The target was a STAS/SEC14 domain-containing protein from Myxococcota.

Target sequence: MSECIFKWVKKDDLMVGVNTAGPIDDKTWAAFMEDFTAGDFSYYIGGTLGILEVSPVQRRQAAVALREHSMGLVVITDDVLVRGVVTAVSWLGAKVRSFAWKDFDRAMDHINIVDRKQEVTEILDRLRAECLAELEAQREERRRSLHG

Starting nanobody, numbered sequentially along the chain: QVQLQESGGGLVQAGGSLRLSCAASGRTSSIVVVGWFRKAPGKEREFVAAIVLGSGTTYYADSVKGRFAFSRDNAKNTVYLQMNSLKPEDTAVYYCVAVAAVDDDYSLIGYKKYWGQGTQVTVSS

Computed backbone of the complex, before any changes:
């Protein structure tokens, strides 16, 4: 089971992140929550390559933070199950929408930040590339360990 | 927390039909999405179909649109996938998946996937 790789940046009133599937370690989660709660962001824009698995403690931390901060959520993903979850949560009243990676332009139009679209695209592309490279490095290290 | 039992697979001639069942037990009220994936030998597992239980929204892979359809029996906690006009390319082990909240607070995060054991579908030409 691969641990989640989660990378993010803060840029003015936006927080932009990318995560891979799997459980997230407490140190990474704590760093994310510190950044998340320290700012006054209009949106979190998150690319996801699969379901981020959180512990009950980690989930409660996020729930408190979301109640204390008025922030919209945009989820970019090709994982249909993640899109289904977002649809379910949106029907329950959460300020969240999901889009496929190919539909990124529509996501930016949805939150009315078209003048920053190129900037956000470059951030997402970089973070996605970093996550995939680190994931491949994890897989290669695992193969060598099983050899040894 | 959630257990899934698939059934309804089998051998069928091309052009025929099968109905797959996915029966859920355990914390079934926490399930928000049910889906089907399939795995053929030598191929990666691929998405087939999904339904959002609250809204009824459905998603289908392009390769199955118009041929496969969901229905459900809420009293039995069971979701069905009707598969019509089956082709040899549909041959695979079909896996049911449920995505469920880890607690009763249905927030954006805190979901897990639960997989069934799979049911074989074989379509002969």
């Amino acid at each position: 089971m691969s641990e989640c790789i989660f990378k993010w940046v803060k840029k003015d009133d936006l927080m932009v992140g990318v995560n891979t599937a799997g459980p997230i370690d407490d140190k990474t989660w704590a760093a994310f929550m510190e950044d998340f709660t320290a700012g006054d962001f209009s949106y979190y824009i998150g690319g996801t390559l699969g379901i981020l698995e959180v512990s009950p403690v980690q989930r409660r931390q996020a729930a408190v933070a979301l109640r204390e901060h008025s922030m919209g959520l945009v989820v970019i993903t090709d994982d249909v199950l993640v899109r289904g979850v977002v649809t379910a949560v949106s029907w329950l009243g959460a300020k969240v929408r999901s889009f496929a990676w190919k539909d990124f332009d529509r996501a930016m139009d949805h939150i009315n930040i078209v003048d920053r679209k190129q900037e956000v695209t470059e951030i997402l592309d970089r973070l996605r590339a970093e996550c995939l490279a680190e994931l491949e490095a994890q897989r290669e290290e695992r193969r060598r360990s099983l050899h040894g | 927390q959630v257990q899934l039992q698939e059934s309804g697979g089998g051998l069928v001639q091309a052009g025929g039909s099968l109905r797959l069942s996915c029966a859920a037990s355990g914390r079934t009220s926490s399930i928000v999405v049910v889906g089907w994936f399939r795995k053929a030998p030598g191929k990666e597992r691929e998405f087939v179909a999904a339904i959002v239980l609250g809204s009824g929204t459905t998603y289908y892979a392009d390769s199955v649109k118009g041929r496969f359809a969901f229905s459900r029996d809420n009293a039995k906690n069971t979701v069905y996938l009707q598969m019509n006009s089956l082709k040899p390319e549909d041959t695979a082990v079909y896996y049911c998946v449920a995505v469920a909240a880890v607690d009763d607070d249905y927030s954006l995060i805190g979901y897990k996937k639960y997989w069934g054991q799979g049911t074989q579908v074989t379509v002969s030409s």

All structures and effects described here came from computer modelling, and none was confirmed by experiment.

D105P with G110S, both in the binder's CDR3, was predicted to be a wash. D105 had lain against target R59, forming a salt bridge and a backbone hydrogen bond, whereas proline only grazed target V89 and L92. G110 had brushed target V54 and R59, and serine brushed only R59. Binder S107 also lost its hydrogen bond to R59. These polar links may have been worth little, and the starting design remained the incumbent.

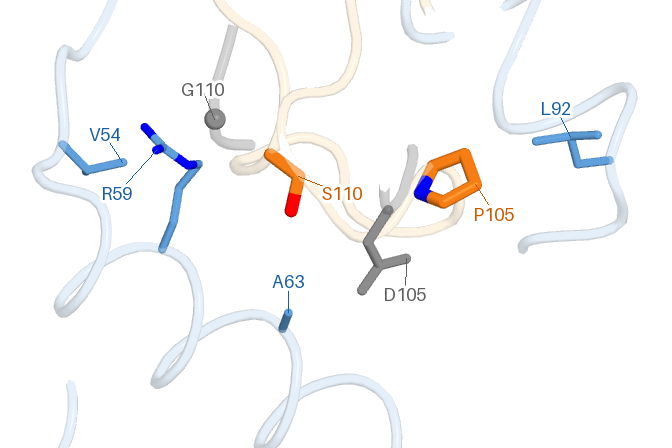
D105P and G110S near target V54, R59, A63 and L92, with old side chains in gray, new ones in orange and target residues in blue. Throughout, dashed lines are the polar contacts of just the one model drawn; the text counts only contacts that most of the models share.

The variant with I109L and Y111F in CDR3 was predicted to bind more tightly than the incumbent. Leucine kept isoleucine's contacts with target W29 and V54 but gave up those with A62 and R59, and binder D103 and S107 also loosened their hold on R59. Phenylalanine rested on target V85 and V89, as tyrosine had. Shedding a hydroxyl may have suited those nonpolar valines, although neither mutation could be credited alone. Both were carried forward.

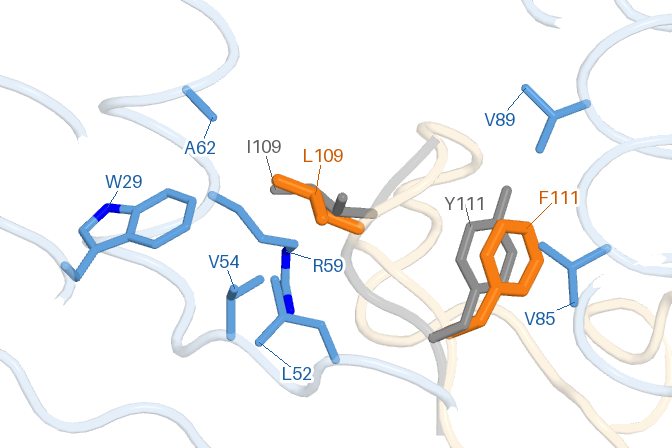
I109L and Y111F with target W29, V54, R59, V85 and V89.

Predicted affinity after D103Q in CDR3 stood level with that of the incumbent. Aspartate had formed a salt bridge with target R59, while neutral glutamine found no lasting partner, and binder D105 stopped packing against R59. The bridge seemed dispensable, perhaps because charges near water gain little by pairing. The incumbent stayed.

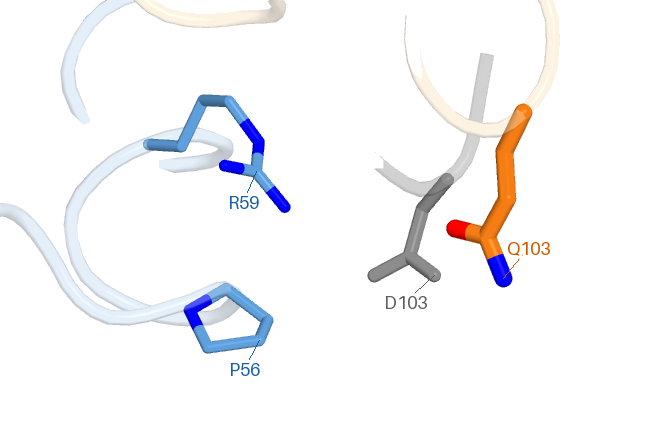
D103Q beside target P56 and R59.

According to the model, L108S with L109Y in CDR3 likely diminished binding. L108 had lightly touched a hydrophobic patch that included target L73, V75 and V86, whereas serine merely skimmed R59 and A63. Tyrosine at 109 left target W29 and V54 for L66 and V89, and binder D105 lost its packing and salt bridge with R59. A small polar residue beside a bulky ring probably reseated the loop less favorably, and the pair was dropped.

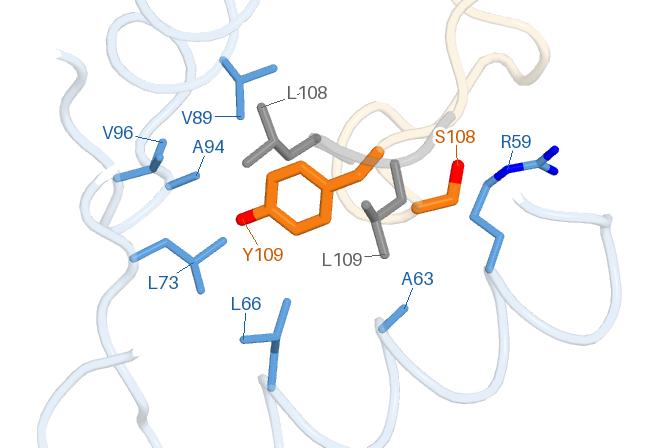
L108S and L109Y among target R59, A63, L66, L73 and V89.

In the presence of S55L in CDR2 and K112L in CDR3, modelled binding appeared unaffected. Leucine at 55 leaned on target W91 just as serine had, and neither residue at 112 made steady contact with the target. Binder D105 no longer packed against target R59. The added hydrophobic bulk apparently found little new surface to cover, and neither mutation was kept.

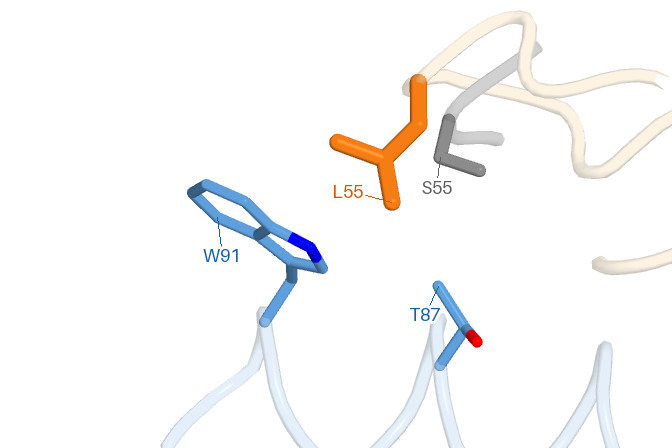
S55L next to target T87 and W91.

Swapped into the incumbent, F111M in CDR3 did not alter predicted binding. The phenylalanine ring had spanned target V85 and V89, about a turn apart on a helix. Methionine retained only V85, and binder K113 slipped off target L81. A long, flexible, nonpolar chain seemed an adequate substitute, but F111 stayed.

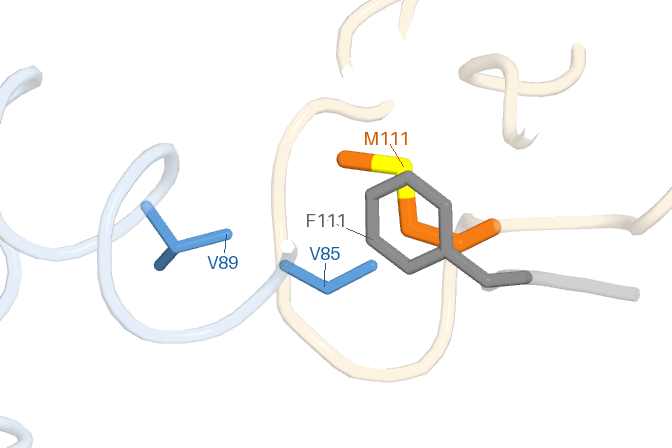
F111M against target V85 and V89.

Y59E in CDR2 with D103E in CDR3 was a probable improvement in the model. Binder Y59 had rested on target V80 and hydrogen-bonded to T87. Glutamate kept the V80 contact and traded the hydrogen bond for a salt bridge with R83, on the same helix. E103 bridged to target R59 as D103 had. The new charge pair with R83 was the more obvious explanation, but the mutations were not tested separately. Both entered the incumbent.

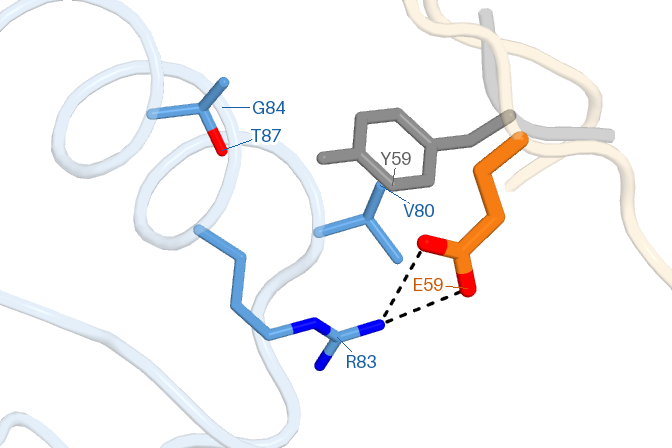
Y59E with target V80, R83, G84 and T87.

The S107T variant, altered in CDR3, was expected to bind about as tightly as the incumbent. Serine had made only glancing contact with target R59, while threonine, with its extra methyl group, settled against A63 and L66. The new packing brought no evident benefit, and serine was retained.

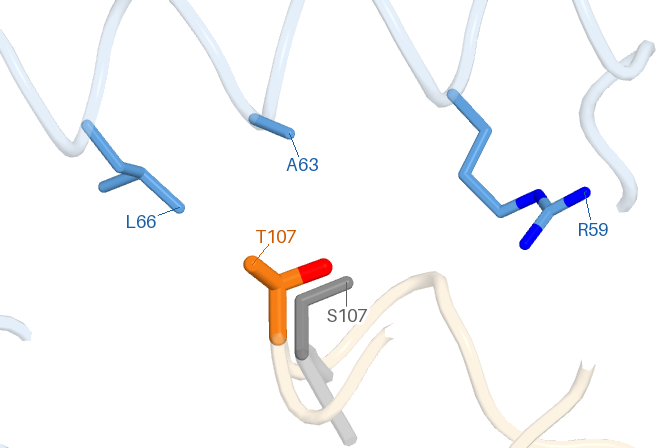
S107T near target R59, A63 and L66.

Computed affinity after F111L in CDR3 fell far below that of the incumbent. Leucine touched target V85 but not V89, and binder V99 lost contact with target L81. Methionine had also given up V89 without a penalty, so that loss alone did not explain the result. Possibly the shorter, branched leucine fitted against the helix less well than a flat ring or a flexible chain. F111 was kept.

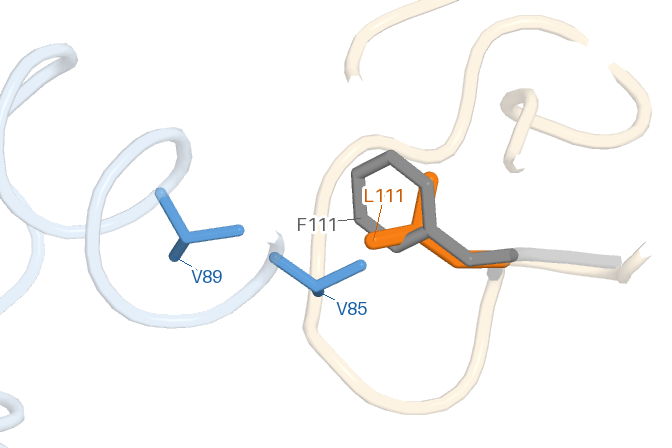
F111L against target V85 and V89.

From what the model showed, S55A in CDR2 likely had no effect on binding. Alanine met target W91 as serine did, suggesting that the hydroxyl contributed little. Together with the earlier leucine variant, this pointed to a tolerant position. The incumbent was unchanged.

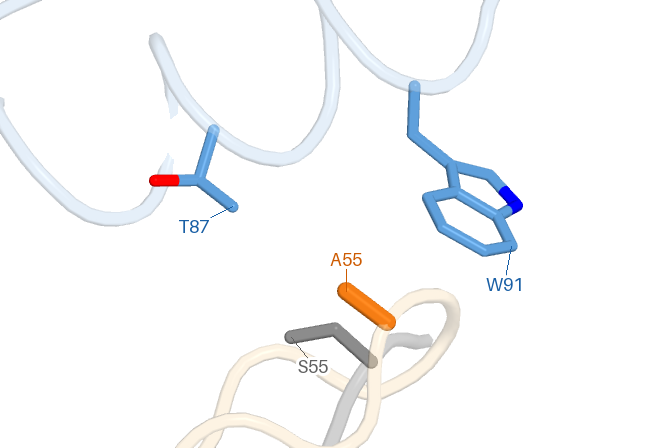
S55A next to target T87 and W91.

With L109G in CDR3, predicted binding appeared diminished. Removing the side chain erased the packing against target W29 and V54, leaving a backbone hydrogen bond to R59 instead. As a single mutation, this gave direct support for the value of leucine there, probably because it buried nonpolar surface, although glycine may also have loosened the loop. L109 stayed.

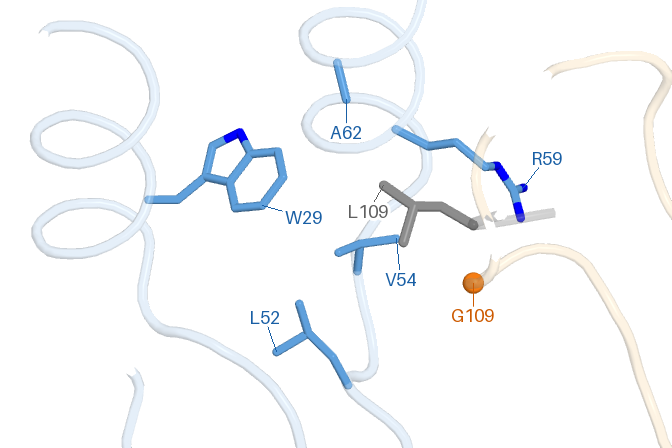
L109G with target W29, L52, V54, R59 and A62.

Introduced together, V52P in CDR2 and S107L in CDR3 impaired modelled binding. V52 had sat against target G84, T87 and A88. Proline lost A88, and nearby binder S55 came away from target W91. Leucine at 107 went beyond serine's light touch on target R59 to reach A63 and L66, as threonine had done harmlessly. That cast suspicion on proline's rigid backbone distorting CDR2, without isolating it. Both were discarded.

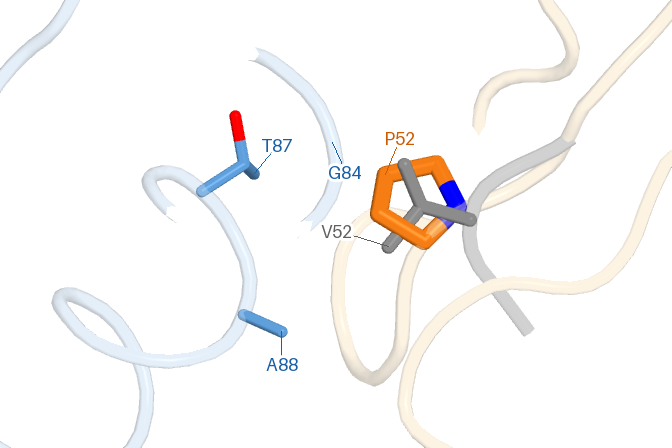
V52P against target G84, T87 and A88.

V97L with L109D, both in CDR3, was predicted to be a severe impairment. Position 97 still met target L81, but aspartate at 109 abandoned W29 and V54 and lay against R59. Elsewhere, binder V33 lost target V85, and binder K113 lost both its contact with I51 and a salt bridge with D79. A charge was probably ill suited to the hydrophobic site at 109, and the larger residue at 97 may have added to the disruption. Neither was kept.

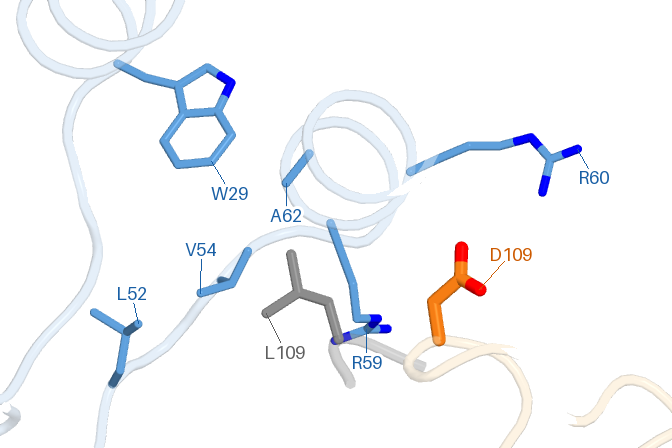
L109D among target W29, V54, R59, R60 and A62.

The complex with the CDR3 variant S107D was modelled to be about as tight as the incumbent's. Aspartate turned serine's faint contact with target R59 into a salt bridge. Binder E103 was already paired with that arginine in the incumbent, so another acid may have had little to add. S107 remained.

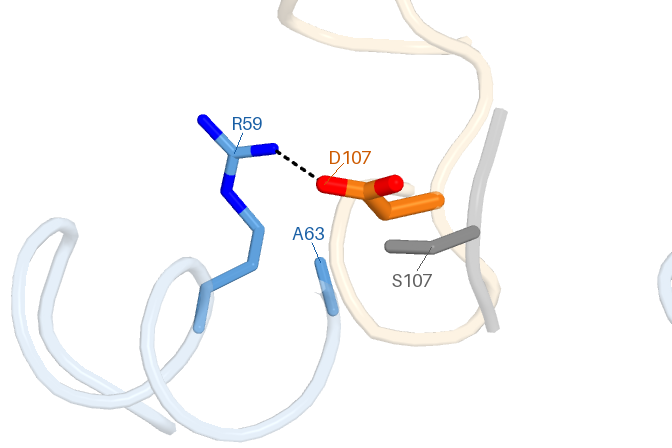
S107D beside target R59 and A63.

Predicted affinity after V99I with L109R, both in CDR3, stood far below that of the incumbent. V99 had rested on target L81 and V85, and L109 on W29 and V54. The model could not place this variant reliably, so its contacts were unknown. A long, positive side chain at a hydrophobic site near target R59 was a plausible cause, as was crowding at 99. The pair was set aside.

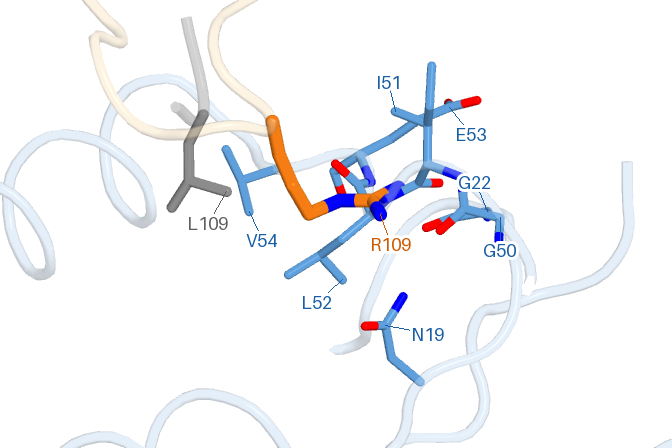
L109R, with the variant laid onto the earlier design's pose, near target I51, L52, E53 and V54.

By the model's account, K113R in CDR3 likely enhanced binding. Lysine had lain along target I51 and L81 while forming a salt bridge with D79, and arginine did the same, so the contacts alone did not explain the gain. Its broad, flat guanidinium group may have paired better with the carboxylate while covering more of the neighboring surface. R113 joined the incumbent.

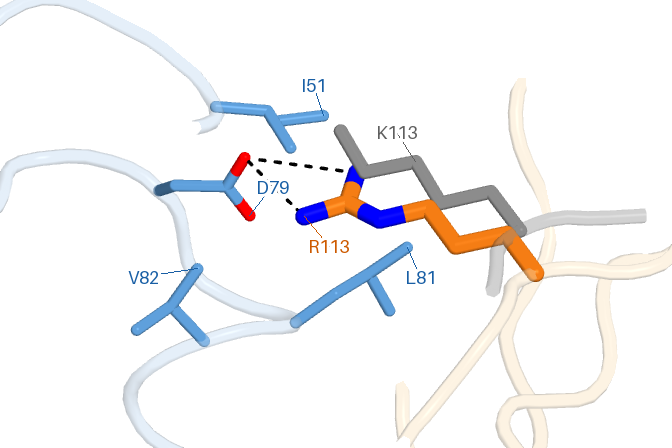
K113R with target I51, D79, L81 and V82.

In the presence of F111Y and R113E in CDR3, computed binding appeared greatly diminished. Tyrosine kept phenylalanine's contacts with target V85 and V89. Glutamate still touched target L81 but lost I51, and it put a negative charge beside D79 in place of the salt bridge. Repulsion was the likelier cause, since the starting design had accommodated Y111, though the restored hydroxyl may have contributed. Neither mutation was kept.

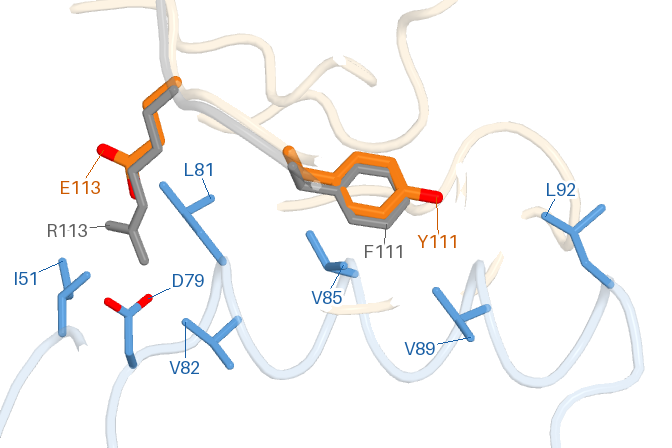
F111Y and R113E with target I51, D79, L81, V85 and V89.

The best design overall carried Y59E, D103E, I109L, Y111F and K113R. It had a confidently modelled interface and was predicted to bind far better than the starting nanobody.

Final sequence: QVQLQESGGGLVQAGGSLRLSCAASGRTSSIVVVGWFRKAPGKEREFVAAIVLGSGTTEYADSVKGRFAFSRDNAKNTVYLQMNSLKPEDTAVYYCVAVAAVEDDYSLLGFKRYWGQGTQVTVSS

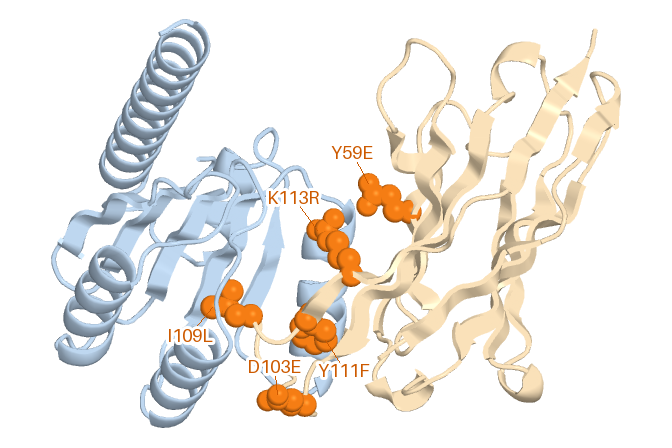
The whole final complex, with the target in pale blue, the binder in pale orange and the side chains that differ from the start as orange spheres.

The predictions favored a binder that covered the target's largely hydrophobic helical stretch from V80 to L92. Binder V32, V33, F37, F47, V52, V97, V99 and Y106 lined this surface, though none was varied alone. The clearest preferences lay in CDR3. Position 109 called for a hydrophobic side chain such as leucine against target W29 and V54. Position 111 favored phenylalanine over target V85 and V89, with methionine an acceptable alternative. Position 113 favored a positive charge, arginine above lysine, to pair with target D79 while lying along I51 and L81. Glutamate at binder position 59, facing target R83, was also favored, with the caveat that it arrived alongside D103E.

The predictions argued against glycine at 109 and leucine at 111. On the less direct evidence of paired mutations, they also disfavored a charge or tyrosine at 109, an acid at 113, serine at 108, proline at 52 and larger residues at 97 or 99. Positions 55 and 107 accepted several side chains without benefit, and adding or removing a salt bridge to target R59 made little predicted difference.